The binder covers a patch of an antibiotic biosynthesis monooxygenase from Opitutae where an acidic helical stretch meets hydrophobic side chains, a loop and a strand. The binder is a nanobody, numbered here sequentially along its chain. All structures and outcomes are computed, not measured.

Target: MSHIVILEGSVPTDKLEACVELFAKNRLADTKTYDGCQSCLGAVNKSESVITLWTQWESAEHFDRYMEWRTERGDFAEVLSYFIGEPRITRSKLFFS

Starting nanobody: QVQLQESGGGLVQAGGSLRLSCAVSGSLLSLSLVGWYRQAPGKQREFVASITRRGRTNYRDSVKGRFTISRDNAKNTVYLQMNSLKPEDTAVYYCNAFRLGYGSGPAPKFYWGQGTQVTVSS

Co-folded model of the target and the binder:
């Protein structure tokens, strides 16, 4: 059954626009075409300066392979540097859509 | 459970060098990404350097060519060699690690050390 992975984190207000642009133009474009990615959505709450990524995967294993690929590229560390503290990452099974 | 212990901080003159160590209580190979962040008083924490399980490195632009991150899997330790230090490098340096999740098991997780003070005098 499909797996949902949500990443959510706070970004300093003065870096929010740059962070949204980085995700939209570079990181999520790669993600949405990666093997097993079924959906890739990014959302921003500007008043609270929070970014949420919603991704859907064919299986948990597909996501694990994607994350290994993403971290080994070295570009995940740059993304993490935008967040205050660390983002929260959760995974769930899709039960309705 | 993973614990990270930093060491090697201290006081150094501008132009000097320090080597920071991050000892991992578990297996370093279980961590997909280990890195260093720093925080100066009144500022937000910022990325310094990272190294992946397979050894790929990434650096903040302002430290490229001066800092080198490396890992020793046998000793379960990650190092940050800091050369040509500047007063602007003064901060508390934190080791950070990222562990991938497992299938339908636990989600990916971040770990932080307690920090080590680096002070660069002019």
């Amino acid at each position: 059954m499909s797996h949902i992975v949500i990443l959510e984190g706070s970004v300093p207000t003065d870096k929010l626009e740059a962070c949204v642009e980085l995700f939209a133009k570079n990181r999520l474009a790669d993600t949405k075409t990666y093997d097993g990615c079924q959906s890739c959505l990014g959302a921003v709450n500007k008043s609270e300066s929070v970014i949420t990524l919603w991704t859907q995967w064919e299986s948990a294993e597909h996501f694990d392979r994607y994350m290994e690929w993403r971290t080994e590229r070295g570009d995940f560390a740059e993304v993490l540097s935008y967040f205050i503290g660390e983002p929260r990452i959760t995974r769930s099974k899709l039960f309705f859509s | 459970q993973v614990q990270l212990q930093e060491s090697g901080g201290g006081l150094v003159q501008a132009g000097g060098s320090l080597r920071l160590s991050c000892a991992v209580s578990g297996s370093l190979l279980s961590l997909s990404l280990v890195g260093w962040y720093r925080q100066a008083p009144g500022k937000q924490r910022e990325f310094v350097a990272s190294i992946t399980r397979r050894g790929r490195t990434n650096y903040r632009d302002s430290v490229k060519g001066r800092f080198t991150i490396s890992r020793d899997n046998a000793k379960n330790t990650v190092y940050l060699q800091m050369n040509s230090l500047k007063p602007e490098d003064t901060a508390v340096y934190y080791c950070n690690a990222f562990r991938l999740g497992y299938g339908s098991g636990p989600a990916p997780k971040f770990y932080w050390g307690q920090g080590t003070q680096v002070t660069v005098s002019s």

Each variant makes swaps in the parent sequence, the best design so far, and is compared with it. The parent changes only where stated.

Is the binder predicted to bind better with T52R? Its CDR2 residue Thr52 rests against the target's Glu72 and hydrogen-bonds to it.

Result: No, worse. Arginine adds a salt bridge to Glu72, but the binder's Arg56 loses its bond to that residue's backbone. A third arginine alongside Arg54 and Arg56 may crowd the site.

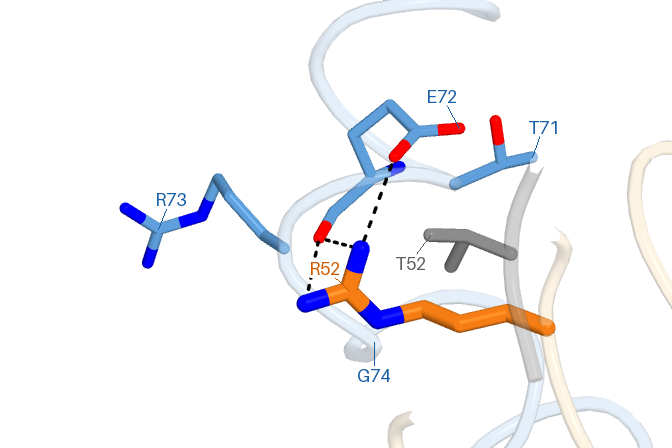
T52R beside target Thr71, Glu72, Arg73 and Gly74, with the old side chain gray, the new one orange and the target blue. Each close-up shows one of several predicted models, with close polar atoms joined by dashes; some don't hold up in repeat predictions, and the text doesn't count them.

Could R54K/R56V cost the binder some predicted grip? Both CDR2 arginines hydrogen-bond with the target's Glu72, and Arg56 lies against its Arg73.

Result: No, the modelled grip tightens, and this becomes the parent. Lys54 stays against Glu72, while Val56 only grazes the surface. Removing a positive charge beside Arg73 may help, though neither swap is tried alone.

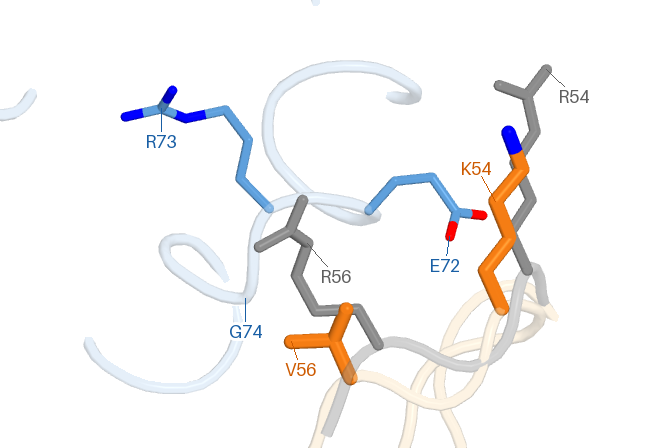
R54K/R56V near target Glu72, Arg73 and Gly74.

Would Y102H/P106R compromise the predicted hold? In CDR3, Tyr102 brushes the target's Asp64 and Arg91, and Pro106 makes a backbone hydrogen bond to Arg91.

Result: Unlikely; the hold probably tightens, and both swaps are carried forward. His102 still brushes Asp64 and Arg106 keeps the backbone bond, so the contacts leave the gain unexplained.

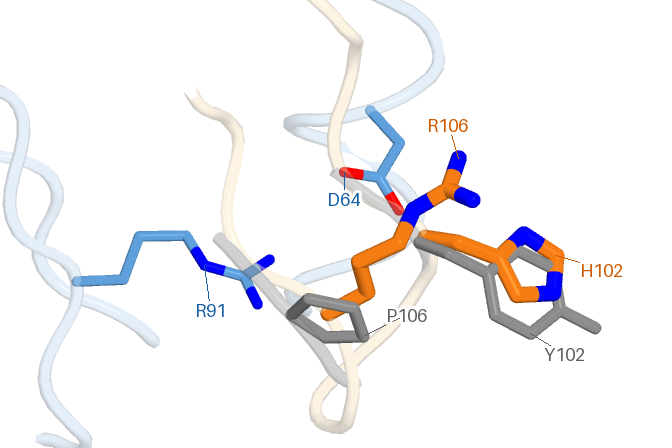
Y102H/P106R near target Asp64 and Arg91.

Does predicted binding improve with N96H/S104R? In CDR3, Asn96 grazes the target's Glu86, while Ser104 skims His3, Ala60, Glu61, Arg91 and Lys93.

Result: No, it worsens. His96 makes only light contact, and Arg104 finds no stable partner. Arginine may be unwelcome near the target's positive Arg91 and Lys93.

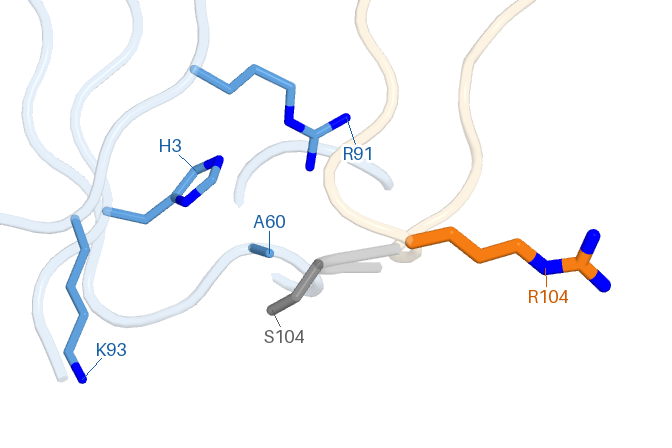
S104R with target His3, Ala60, Arg91 and Lys93.

Could F110Y loosen the modelled grip? Phe110 in CDR3 nestles among the target's Phe76, Leu80, Glu86, Pro87 and Ile89.

Result: Yes, the predicted grip loosens. Tyrosine hydrogen-bonds to the Pro87 backbone but gives up Phe76 and Ile89. Satisfying the hydroxyl probably draws the ring away from these hydrophobic partners.

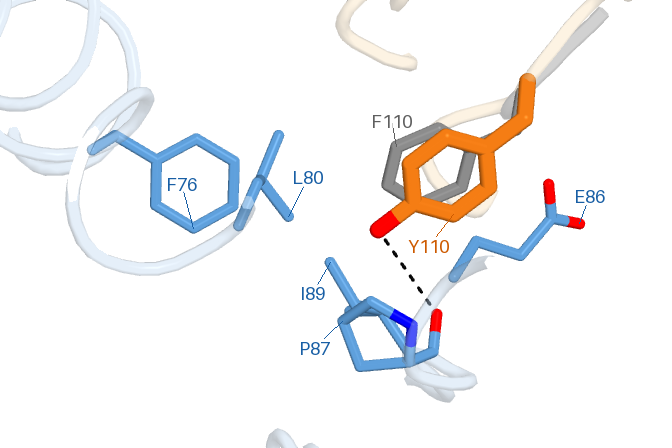
F110Y among target Phe76, Leu80, Glu86, Pro87 and Ile89.

Would N58V weaken the predicted hold? Asn58 in CDR2 sits against the target's Ala77.

Result: Unlikely; the hold probably strengthens, and Val58 joins the parent sequence. Valine keeps the contact, plausibly suiting alanine's methyl group better than a polar amide does. In the binder's framework, Arg45 gains a backbone-to-backbone hydrogen bond with target Gly85, and Phe47 meets target Leu80.

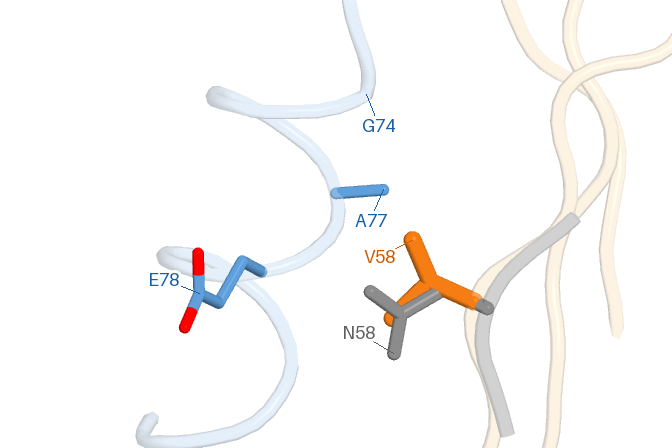
N58V beside target Gly74, Ala77 and Glu78.

Is binding predicted to improve with G103A/F110Y? The backbone of Gly103 in CDR3 hydrogen-bonds to the target's Asp64 and Arg91, while Phe110 occupies the hydrophobic patch around Leu80.

Result: No, it is far worse. Ala103 touches Ala60 and Glu61 and keeps the Asp64 bond, but loses Arg91, as does the binder's Arg106. Tyr110 leaves Phe76, Leu80 and Ile89. Both changes may contribute.

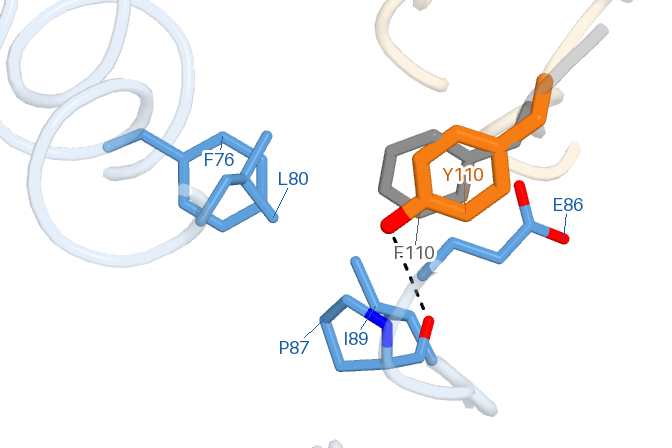
F110Y with target Phe76, Leu80, Glu86, Pro87 and Ile89.

Could G101F/F110Y cost the binder some modelled grip? Gly101 in CDR3 just reaches the target's Asp64, and Phe110 lies against the patch that includes Phe76 and Ile89.

Result: Yes, the predicted grip loosens greatly. Phe101 finds little to touch, and Tyr110 again abandons Phe76 and Ile89. The framework also loses contacts with target Gly85 and Leu80, suggesting that the binder shifts.

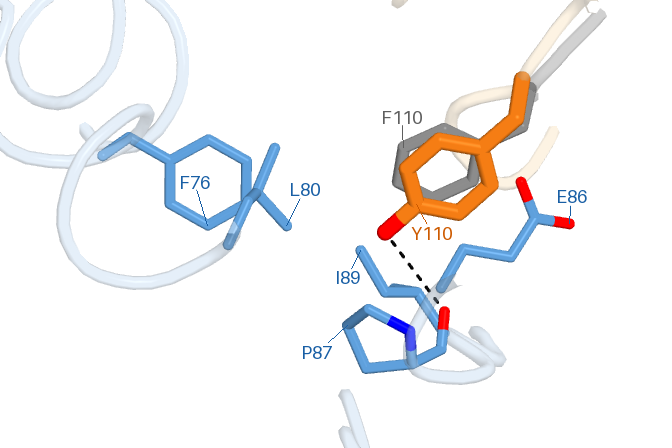
F110Y amid target Phe76, Leu80, Glu86, Pro87 and Ile89.

Would F98Y/F110Y compromise the computed hold? Phe98 in CDR3 presses on the target's Met67, Phe76 and Ile89, sharing the latter two with Phe110.

Result: Yes, it likely does. Tyr98 loses Ile89, Tyr110 retains only Glu86, and the binder's Trp112 loses its hydrogen bond to Glu86. Hydroxyls seem poorly suited to this greasy surface, though F98Y is not tried separately.

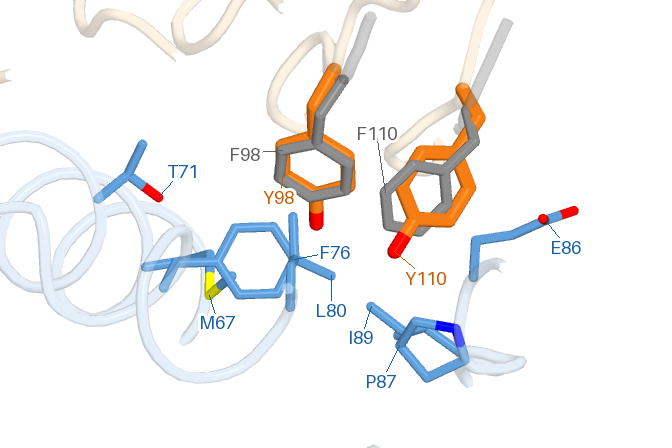
F98Y/F110Y with target Met67, Thr71, Phe76, Leu80, Glu86, Pro87 and Ile89.

Is the binder predicted to bind better with G103H? Gly103 links the target's Asp64 and Arg91 through its backbone.

Result: No, worse. Histidine loses both bonds and merely skims Glu61 and Asp64. Glycine's small size and flexibility probably let the backbone approach closely enough to make them.

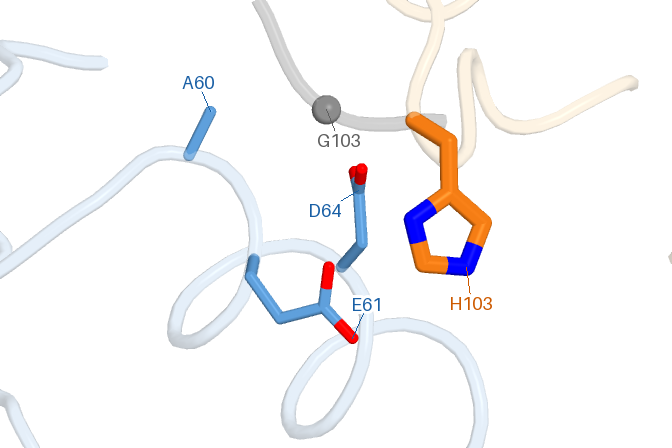
G103H near target Ala60, Glu61 and Asp64.

Could S50F/G103Q loosen the predicted grip? Ser50 in CDR2 lightly touches the target's Ala77, and Gly103 bonds to Asp64 and Arg91.

Result: Yes, the modelled grip is far looser. Gln103 makes neither bond. Phe50 reaches Ala77 and Leu80, perhaps displacing the binder's Phe47, which leaves Leu80. The framework contacts with target Gly85 also disappear.

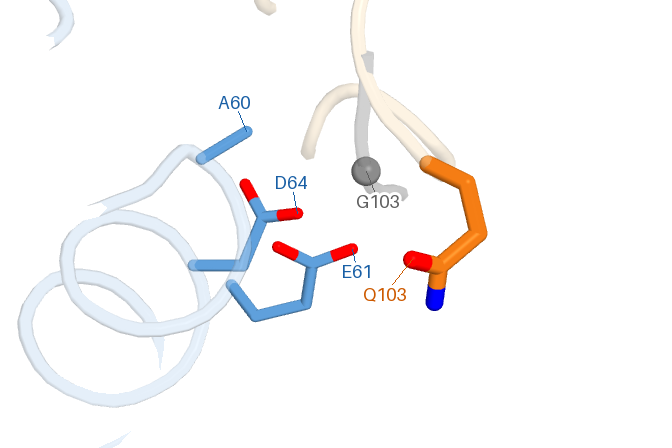
G103Q near target Ala60, Glu61 and Asp64.

Would N96W/P108S undermine the modelled hold? In CDR3, Asn96 grazes the target's Glu86 and Pro108 leans on its Arg91.

Result: Yes, the predicted hold is much weaker. Trp96 reaches Leu80, but Ser108 makes little contact with Arg91, and the binder's Phe110 loses target Phe76. Tryptophan may crowd Phe110, or the loop may miss proline's rigidity.

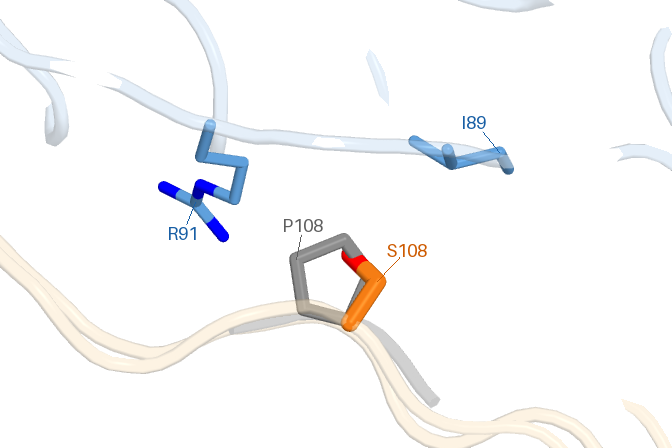
P108S beside target Ile89 and Arg91.

Does predicted binding improve with S50H? The binder's small Ser50 only brushes the target's Ala77.

Result: No, it worsens. Histidine settles against Ala77 and Leu80, while the binder's Phe47 loses Leu80, as it does in the Phe50 variant. A ring here seems to compete for space that is already well used.

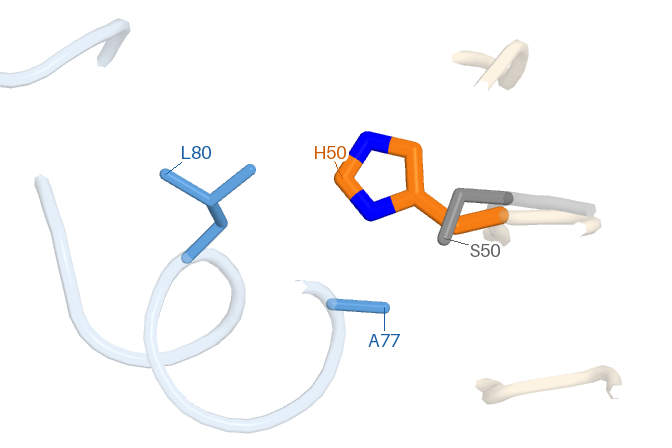
S50H beside target Ala77 and Leu80.

Could G103K/S104Q cost some predicted grip? Gly103 bonds to the target's Asp64 and Arg91, while Ser104 skims the surface around Ala60.

Result: Yes, the modelled grip loosens sharply. Neither new residue keeps a stable contact, despite the acidic groups available to lysine, and the framework lets go of target Gly85 and Leu80. Long side chains probably lift this turn away.

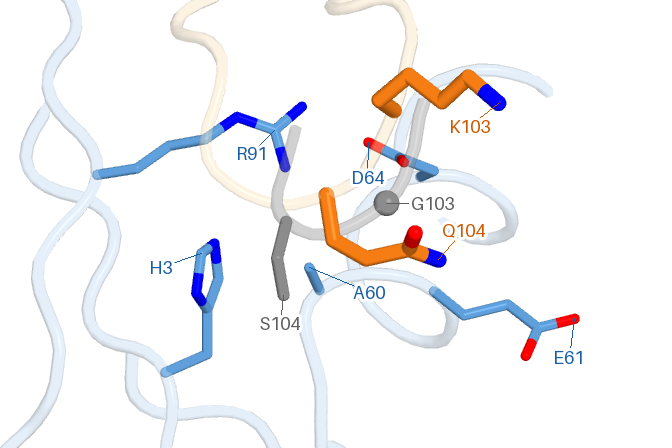
G103K/S104Q with target His3, Ala60, Glu61, Asp64 and Arg91.

Would T52H/G101Y compromise the predicted hold? In the current parent, Thr52 grazes the target's Thr71 and Glu72, and Gly101 grazes Asp64.

Result: Yes, probably severely. His52 hydrogen-bonds to Glu68 and Thr71, while Tyr101 adds little. The framework again loses target Gly85 and Leu80, so the added bulk may tilt the binder off that side.

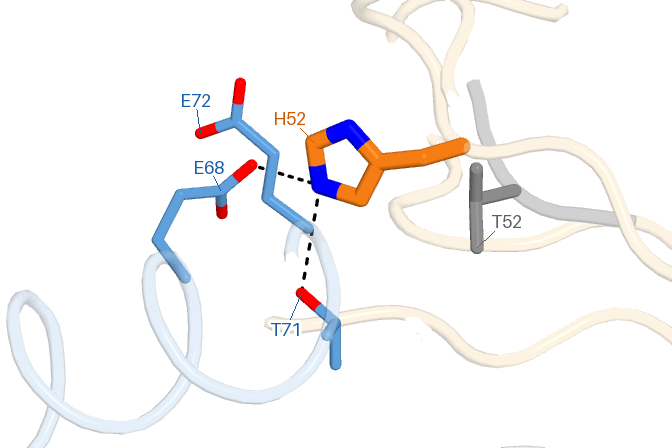
T52H near target Glu68, Thr71 and Glu72.

Is binding predicted to improve with P108L? The binder's Pro108 rests on the target's Arg91.

Result: No, it is worse. Leucine extends to Phe63 and Ile89, but the binder's Phe98 loses Ile89, Gly103 loses its Arg91 bond and Lys54 loses its salt bridge to Glu72. Proline may hold CDR3 in a shape that serves its neighbors.

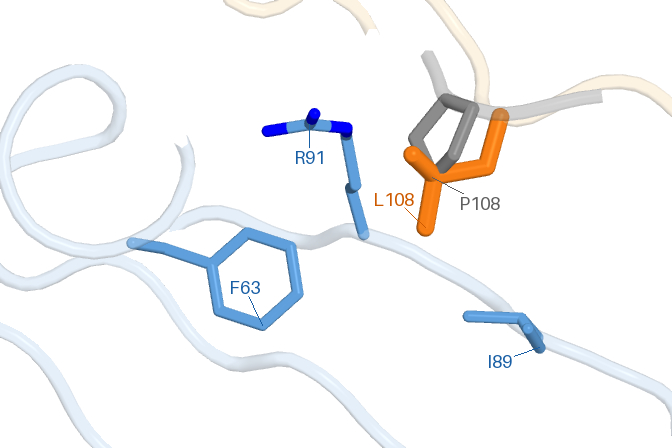
P108L among target Phe63, Ile89 and Arg91.

The best design carries R54K/R56V/N58V/Y102H/P106R. It is predicted to bind far better than the starting nanobody, with a confidently modelled interface.

Final nanobody: QVQLQESGGGLVQAGGSLRLSCAVSGSLLSLSLVGWYRQAPGKQREFVASITRKGVTVYRDSVKGRFTISRDNAKNTVYLQMNSLKPEDTAVYYCNAFRLGHGSGRAPKFYWGQGTQVTVSS

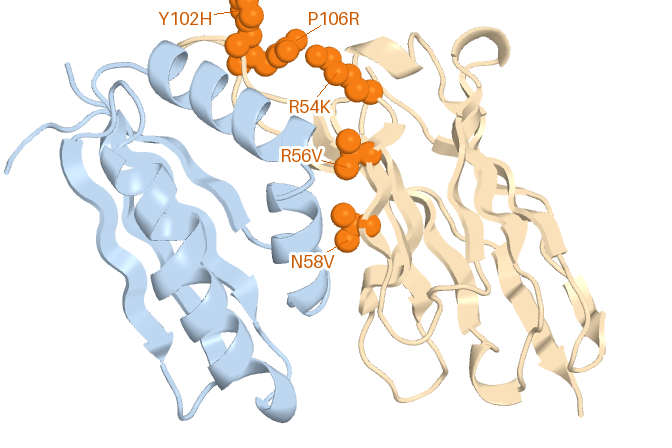
The final complex, with the target pale blue, the binder pale orange and side chains that differ from the start as orange spheres.

The predictions favor a hydrophobic center, with binder Phe98, Leu100 and Phe110 covering target Met67, Phe76, Leu80 and Ile89. Beside it, they favor glycine at 103 and proline at 108, with the CDR3 backbone bonding to target Asp64 and Arg91. In CDR2, the favored combination is Lys54 at target Glu72, a small neutral Val56 near Arg73, and Val58 on Ala77. The framework completes the interface, with Tyr37 and Arg45 at target Gly85, Phe47 on Leu80 and Trp112 bonded to Glu86.

The models argue against a hydroxyl on the ring at 110, bulk at 50 or 52, and replacing Gly103. Large side chains at 96, 101 and 104 also fare poorly, though only in paired swaps. On this surface, a new contact often comes at the expense of existing ones that appear to matter more.